# Side-chain preferences of a minibinder against ribonuclease VapC

VapC is a ribonuclease that serves as the toxin of prokaryotic VapBC toxin–antitoxin systems.

Target sequence: MSVVLDASAIIAMLKGERGAAKVAAEIGGARVSSVNYAEVVSHFVHAGMPEREVDAMLDPLPLTVVPADKALAQIAGRLRAATAEAGLSLGDRFCLALARRDGLPAWTSDQNWKKVADAVEVKVVAIR

Starting minibinder, 63 residues: SKEREIRVLEELLRKATAAYERVAREEARENGGEAAVRANPHYQLLLGFVLLLADVLAEVRRQ

Computed backbone of the complex, before any changes:
């Protein structure tokens, strides 16, 4: 079954943090918003990893990187009211928007997403 | 399916291993050998990921 990964889930897998094995087992056919993919890239570049090494680490991942088109952005924008009190970022809303659009579970390391799962009509799996 | 999961993990493991070996080879050539590679935290991160994938693949095969 395909899943939608937020940036924190992908980072946890790559860094071997708690929940990494769970994400790795589901990586085949996993989907990620291009906004969240950018967050993953930024995380490693900001940590000092050369761009070619970040590419070498990420390019093999069998992720479907989904463009943040107008339709997806509209969904993400509309989710602000249901998600603001839980502190979810715009990037988090793009992940939830993709999961809602595709009818897939959203995977994250942030347990606060569970608080909004019913309101946004997305199954949320906290990897830790 | 389990067979598809295994094929995906096998392919990812192969690709991640090749990426690790390529980056490690370039670092050794540019920066003075195997000791430089072992000291670089970015190569240690990638190696850790390769080892994680091997463990996950072994576990999926047992199920």
């Amino acid at each position: 079954m395909s899943v939608v990964l937020d940036a924190s889930a992908i980072i946890a897998m790559l860094k071997g943090e708690r929940g990494a094995a769970k994400v790795a087992a589901e990586i085949g056919g996993a989907r990620v918003s291009s906004v969240n993919y950018a967050e993953v890239v930024s995380h490693f570049v900001h940590a000092g990893m050369p761009e070619r090494e970040v590419d070498a680490m990420l390019d093999p991942l069998p992720l479907t990187v989904v463009p943040a088109d107008k339709a997806l952005a509209q969904i993400a924008g509309r989710l602000r009211a249901a998600t603001a009190e839980a502190g979810l970022s715009l990037g988090d809303r793009f992940c939830l928007a993709l999961a809602r659009r595709d009818g897939l579970p959203a995977w994250t390391s942030d347990q606060n997403w569970k608080k909004v799962a019913d309101a946004v009509e997305v199954k949320v799996v906290a990897i830790r | 399916s389990k067979e598809r999961e295994i094929r995906v993990l096998e392919e990812l493991l192969r690709k991640a291993t090749a990426a690790y070996e390529r980056v490690a080879r370039e670092e050794a050539r540019e920066n003075g050998g195997e000791a430089a590679v072992r000291a670089n935290p970015h190569y240690q991160l990638l190696l850790g990921f390769v080892l994680l994938l091997a463990d996950v693949l072994a576990e999926v095969r047992r199920q």

The site on VapC was largely helical and nonpolar. It comprised a hydrophobic patch formed by M13, L14, M57 and L61, an alanine-rich stretch at A20, A21, A24 and A25, and loops around G28, G48 and P60. Its charged residues included E26, R52 and E53.

The binder met this surface with its first and third helices. Each design below carried one new mutation and was compared with its parent, the best design up to that point. All structures and effects on binding came from computation, and none was measured experimentally.

## 1. V56W

When V56W was introduced into the binder, binding was predicted to weaken greatly. In the parent, V56 of helix 3 rested against target A21, A24 and A25. The mutant could not be placed reliably on the target, so its contacts were unknown. Alanines let a neighbouring helix approach closely, which probably left too little room for an indole ring.

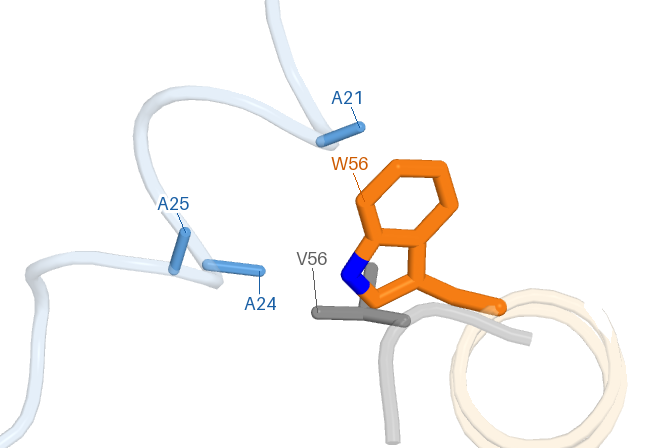
V56W beside target A21, A24 and A25, with the old side chain in gray, the new one in orange and target residues in blue. Here and below, any dashes link polar atoms that lie close in one sampled model; the discussion ignores those that don't recur across predictions.

## 2. A16S

The A16S variant, modelled in complex with the target, appeared to be a stronger binder. Alanine and serine at this helix 1 position both only grazed target P60, although binder H42 gained packing against target G48 elsewhere. The local contacts did not explain the improvement. A16S was carried forward.

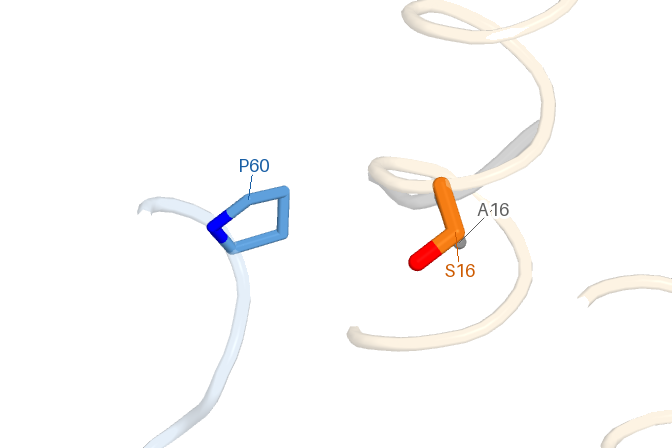
A16S shown with target P60.

## 3. L9Y

Following L9Y, the complex was predicted to be less stable. L9 of helix 1 had only brushed target A24 and I27, whereas tyrosine packed against A24, A25 and I27 and hydrogen-bonded to the backbone of both alanines. Binder L52 also reached target A24, but binder V8 lost target G28, and binder V56 lost target A21 and A25. The ring may have made its contacts at the expense of its neighbours' fit.

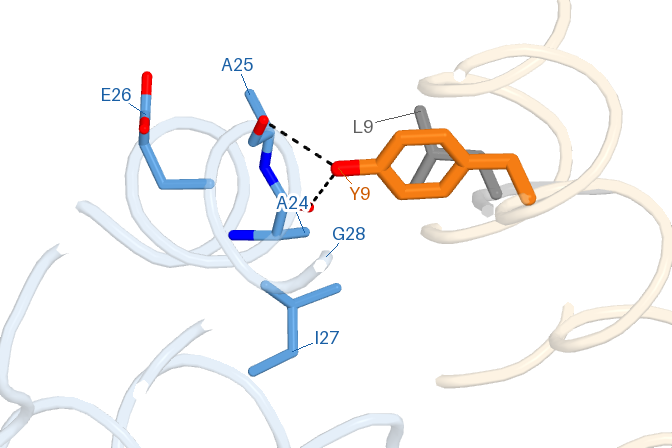
L9Y alongside the target segment from A24 to G28.

## 4. R22F

With R22F in the binder, predicted binding stayed about the same. The helix 1 arginine had no persistent partner on the target, while phenylalanine lay against target R52 and A56. Binder Y43, however, lost its hydrogen bond and packing with target E53. The changes may have cancelled, or each may have mattered little, and R22 was retained.

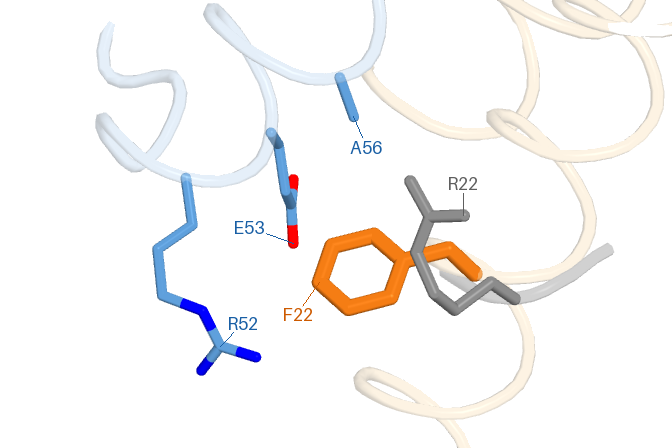
R22F with target R52, E53 and A56.

## 5. L9F

Modelled with the target, the L9F variant seemed a much weaker binder. Like tyrosine, phenylalanine replaced the light touch of leucine with packing against target A24, A25 and I27, but it lacked a hydroxyl to bond to the backbone. Binder V8 and H42 lost their packing against target G28 and G48, respectively. That both aromatic residues fared poorly suggested that the bulk of the ring was responsible.

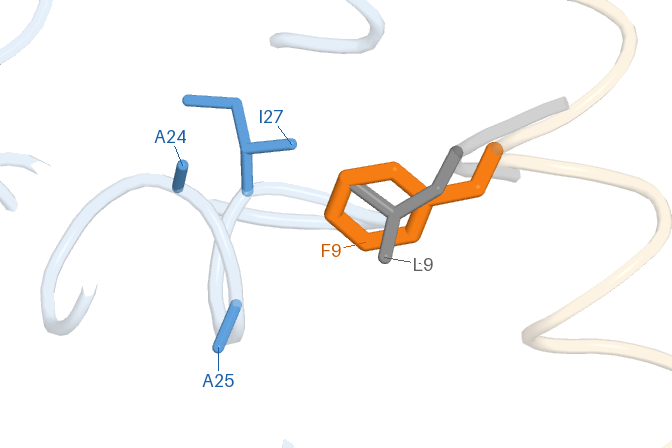
L9F next to target A24, A25 and I27.

## 6. L46V

After L46V, the computed stability of the complex was essentially unchanged. The smaller valine preserved the contact between this helix 3 position and target M57. Binder V23 gained packing against target R52, while binder Y43 again parted from target E53, a hint that its hydrogen bond was dispensable. The mutation was not kept.

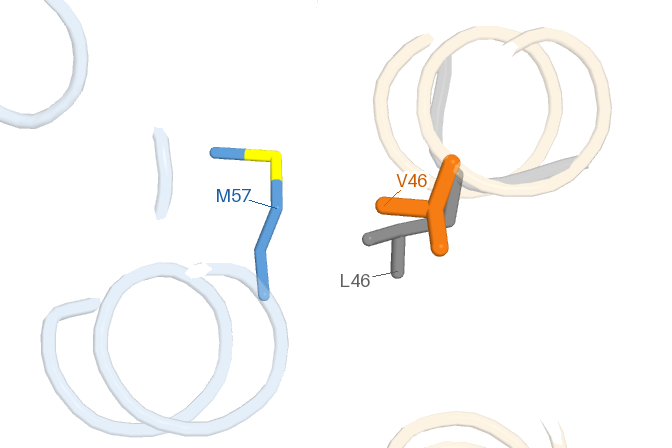
L46V shown with target M57.

## 7. L45Y

Introducing L45Y was predicted to weaken binding. L45 of helix 3 lay against target K15 and F44, and tyrosine kept these partners while adding target M49. The contacts alone did not account for the decline. A rigid ring with a polar tip may have suited this partly enclosed position less well than leucine, which was retained.

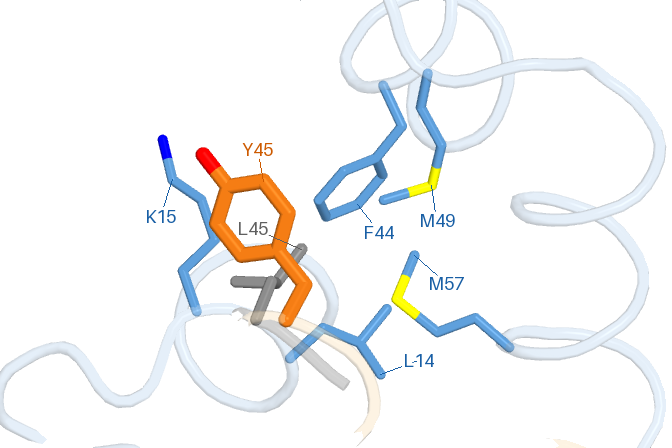
L45Y among target L14, K15, F44, M49 and M57.

## 8. F49I

The F49I variant appeared in the model to bind far more weakly. F49 of helix 3 had sat against target M13, L14 and L61, and with isoleucine no dependable binding arrangement emerged. A shorter, β-branched side chain probably could not span the patch covered by the phenyl ring, despite being hydrophobic too.

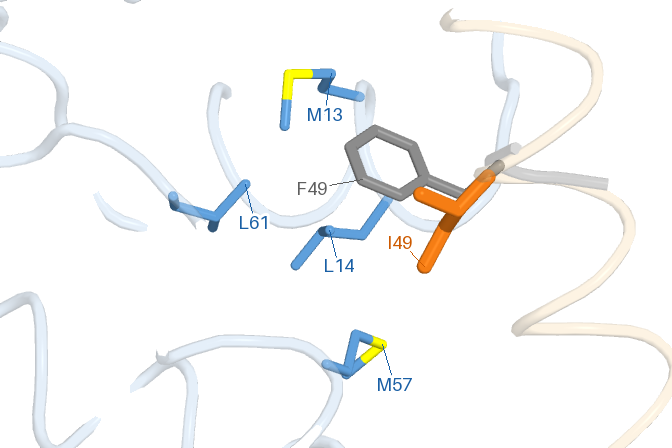
F49I with target M13, L14, M57 and L61.

## 9. R4E

Following R4E, the modelled complex was about as stable as that of the parent. Neither arginine nor glutamate made lasting contact with the target from this position near the start of helix 1, which probably explained why reversing the charge mattered so little. The A16S design remained the parent.

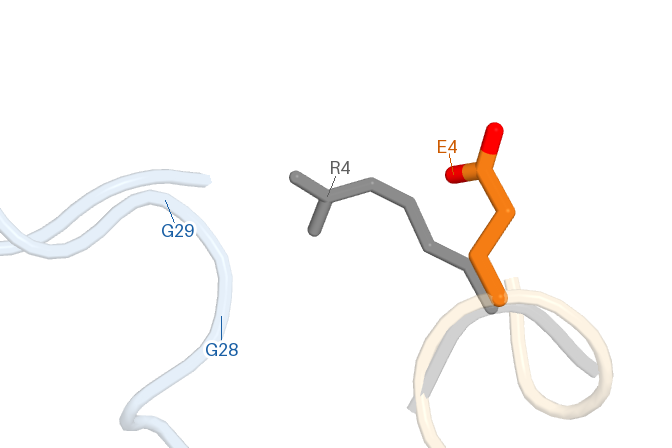
R4E shown with target G28 and G29.

## 10. Y43L

When Y43L was introduced, predicted binding improved. The helix 3 tyrosine had both packed against and hydrogen-bonded to target E53, and leucine kept only the packing. Binder V23 also lost target E53, and binder L45 lost target K15, so the contacts offered no direct explanation. An exposed hydrogen bond often contributes little because water competes for it, and leucine may have supported the helix better. A16S+Y43L became the parent.

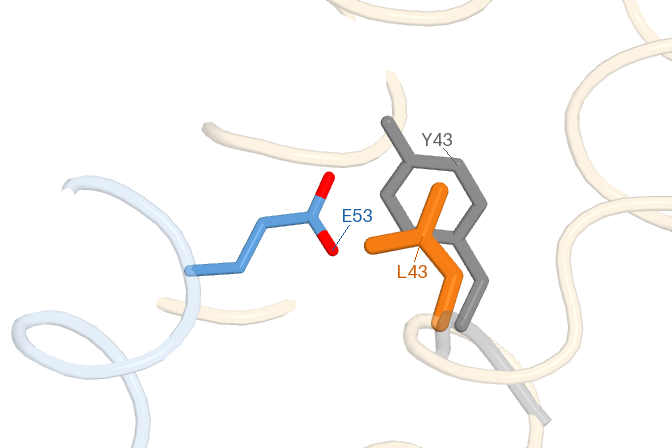
Y43L beside target E53.

## 11. R22Q

The R22Q variant, modelled on the target, seemed no different as a binder. In this parent R22 only skimmed target A56, and glutamine made no consistent contact. Together with R22F, this suggested that position 22 was peripheral and tolerated varied chemistry. The parent was unchanged.

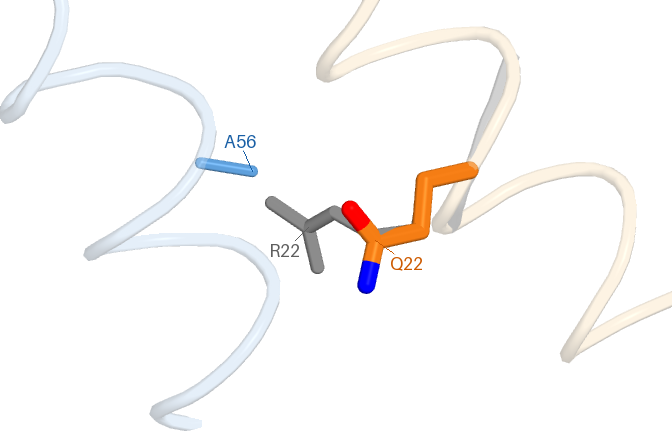
R22Q shown with target A56.

## 12. L43P

After L43P, the complex was computed to be less stable. Proline gave up the packing of leucine against target E53, although binder V23 and L45 regained target E53 and K15, respectively. Proline also lacks an amide hydrogen and restricts the backbone, so a local distortion of helix 3 may have added to the cost of the lost contact.

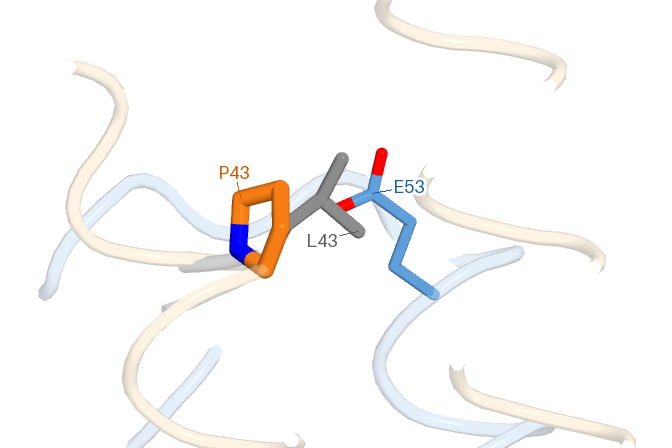
L43P with target E53.

## 13. L53I

With L53I in the binder, binding was expected to remain about the same. Both isomers made only glancing contact with target A24 from helix 3. Elsewhere, binder E26 packed against target R52 and binder L45 against target K15, without evident benefit. Side-chain branching seemed unimportant at so lightly engaged a position, and leucine was kept.

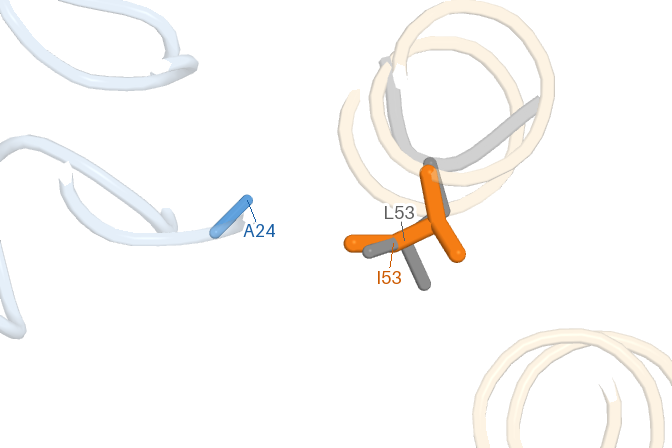
L53I shown with target A24.

## 14. F49M

In the modelled complex, the F49M variant appeared to be a weaker binder. Phenylalanine had reached target M13, L14 and L61, but methionine held only L14, and binder L52 lost target A21. A new hydrogen bond from binder N40 to target E53 did not compensate, nor did packing of binder H42 and L45 against target P50 and K15. As with isoleucine, the likely deficit was the broad face of the aromatic ring.

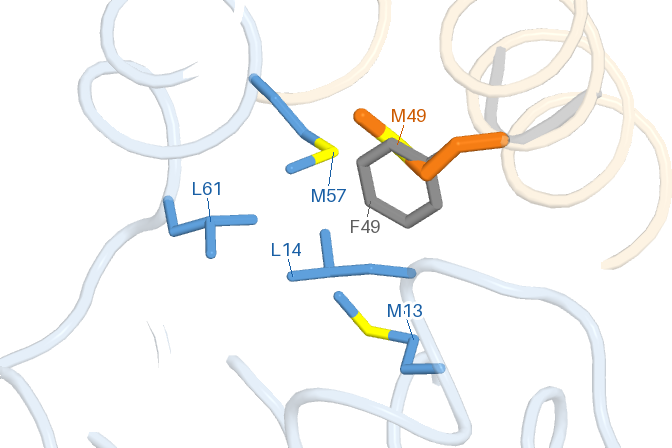
F49M among target M13, L14, M57 and L61.

## 15. L43K

Following L43K, the predicted stability of the complex fell. Although opposite in charge to target E53, lysine formed no steady contact where leucine had packed. Binder V23 regained target E53, binder L45 met target K15 and M57, and binder E27 no longer lay near the like charge of E53, yet these changes were insufficient. Nonpolar packing from position 43 seemed more useful than a complementary charge.

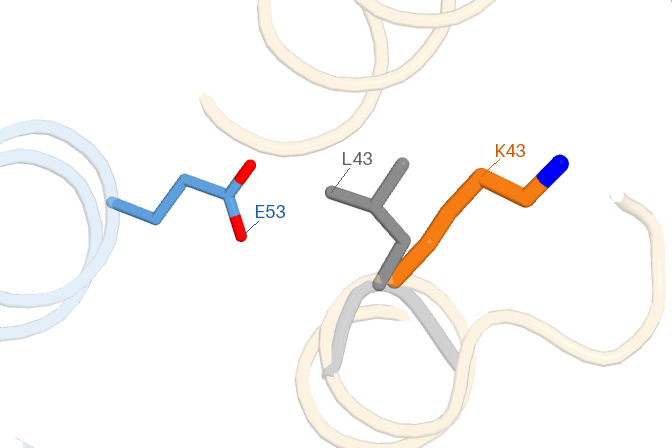
L43K shown with target E53.

## 16. L12F

Introducing L12F left predicted binding much as it was. Phenylalanine kept the helix 1 leucine's contacts with target P60, L61 and P62 and added target I27, while binder L45 regained target K15. In exchange, binder V8, F49 and L52 lost target G28, L61 and A21, respectively. The larger residue apparently redistributed packing without improving it, and it was not carried forward.

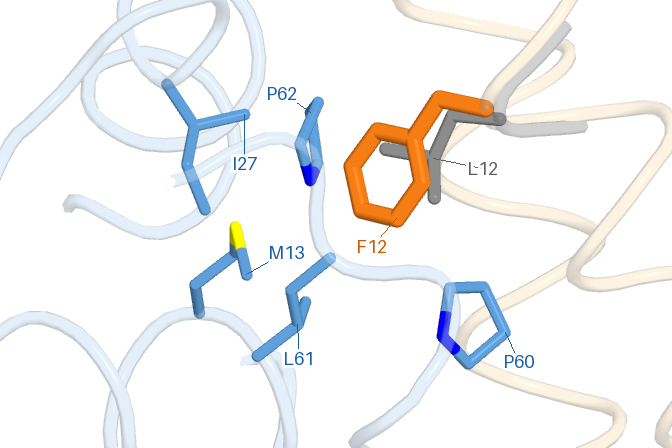
L12F with target M13, I27, P60, L61 and P62.

## 17. L9F

The L9F variant, now modelled on the A16S+Y43L parent, seemed a weaker binder. Where leucine had brushed target A24 and I27, the ring pressed against A24 and A25, and binder V8 again lost target G28. Binder E26 and L45 gained packing against target R52 and K15, and binder E5 no longer sat near the like-charged target E26. A decline despite these changes supported the inference that a ring crowded this position.

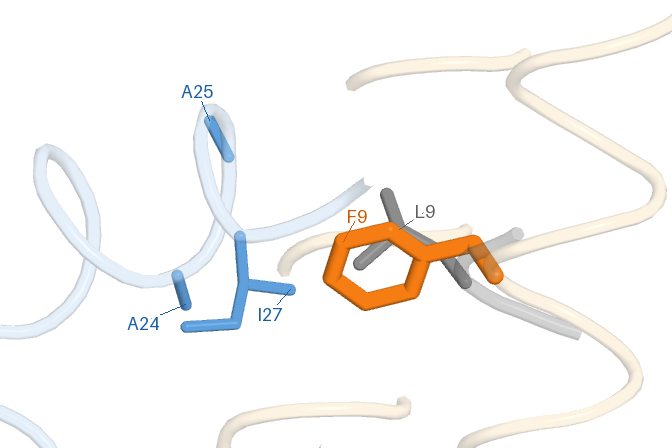
L9F beside target A24, A25 and I27.

## 18. L46F

After L46F, the complex was predicted to be more stable. Leucine had packed against target M57 alone, whereas phenylalanine covered both A56 and M57. Binder V23 and L45 also gained target E53 and M57, respectively. Since valine had been neutral here, the position apparently tolerated a small hydrophobic residue but had spare room that a ring could usefully fill. L46F was retained.

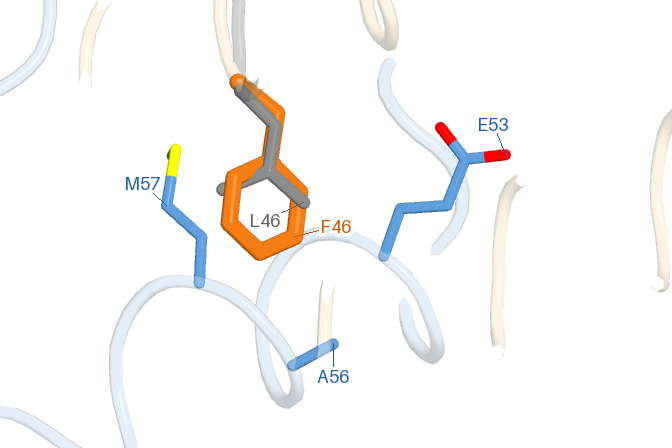
L46F with target E53, A56 and M57.

## The final design and the preferences of the site

The best design was A16S+Y43L+L46F. It was predicted to bind far better than the starting design, and its interface was modelled with confidence.

Final sequence: SKEREIRVLEELLRKSTAAYERVAREEARENGGEAAVRANPHLQLFLGFVLLLADVLAEVRRQ

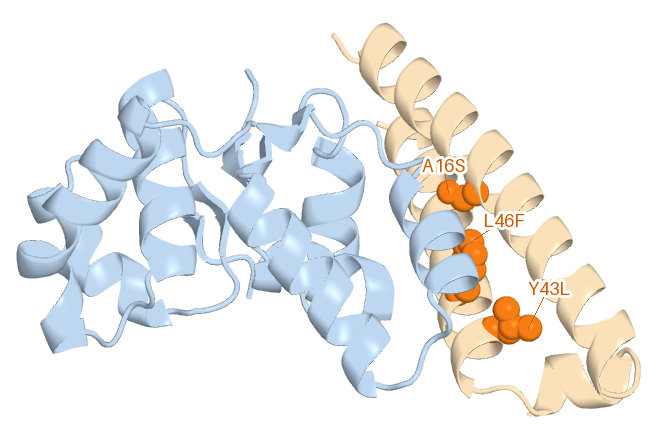
The whole final complex, with the target in pale blue, the binder in pale orange and the side chains of A16S+Y43L+L46F as orange spheres.

The predictions favored a hydrophobic face on binder helix 3, with each side chain sized to the surface opposite. Phenylalanine was preferred at position 49, over target M13, L14 and L61, and at position 46, over target A56 and M57. The compact V56 suited the target's alanine-rich stretch, which binder L52 also contacted. Leucine was the best residue tested at position 43, against target E53, and at position 45, against target F44 and M57.

On helix 1, the predictions favored leucine at position 9 and, for reasons the contacts left unclear, serine at position 16. Position 12 accepted leucine or phenylalanine against the target's P60–P62 loop. Binder positions 4, 22 and 53 were indifferent to the mutations tried.

The changes to avoid in the binder, on these predictions, were aromatic rings at position 9, tyrosine at 45, tryptophan at 56, proline or lysine at 43, and loss of the ring at 49. Extra contacts and hydrogen bonds did not reliably improve modelled binding, and a new aromatic ring helped only where it extended nonpolar packing while leaving neighbouring contacts intact.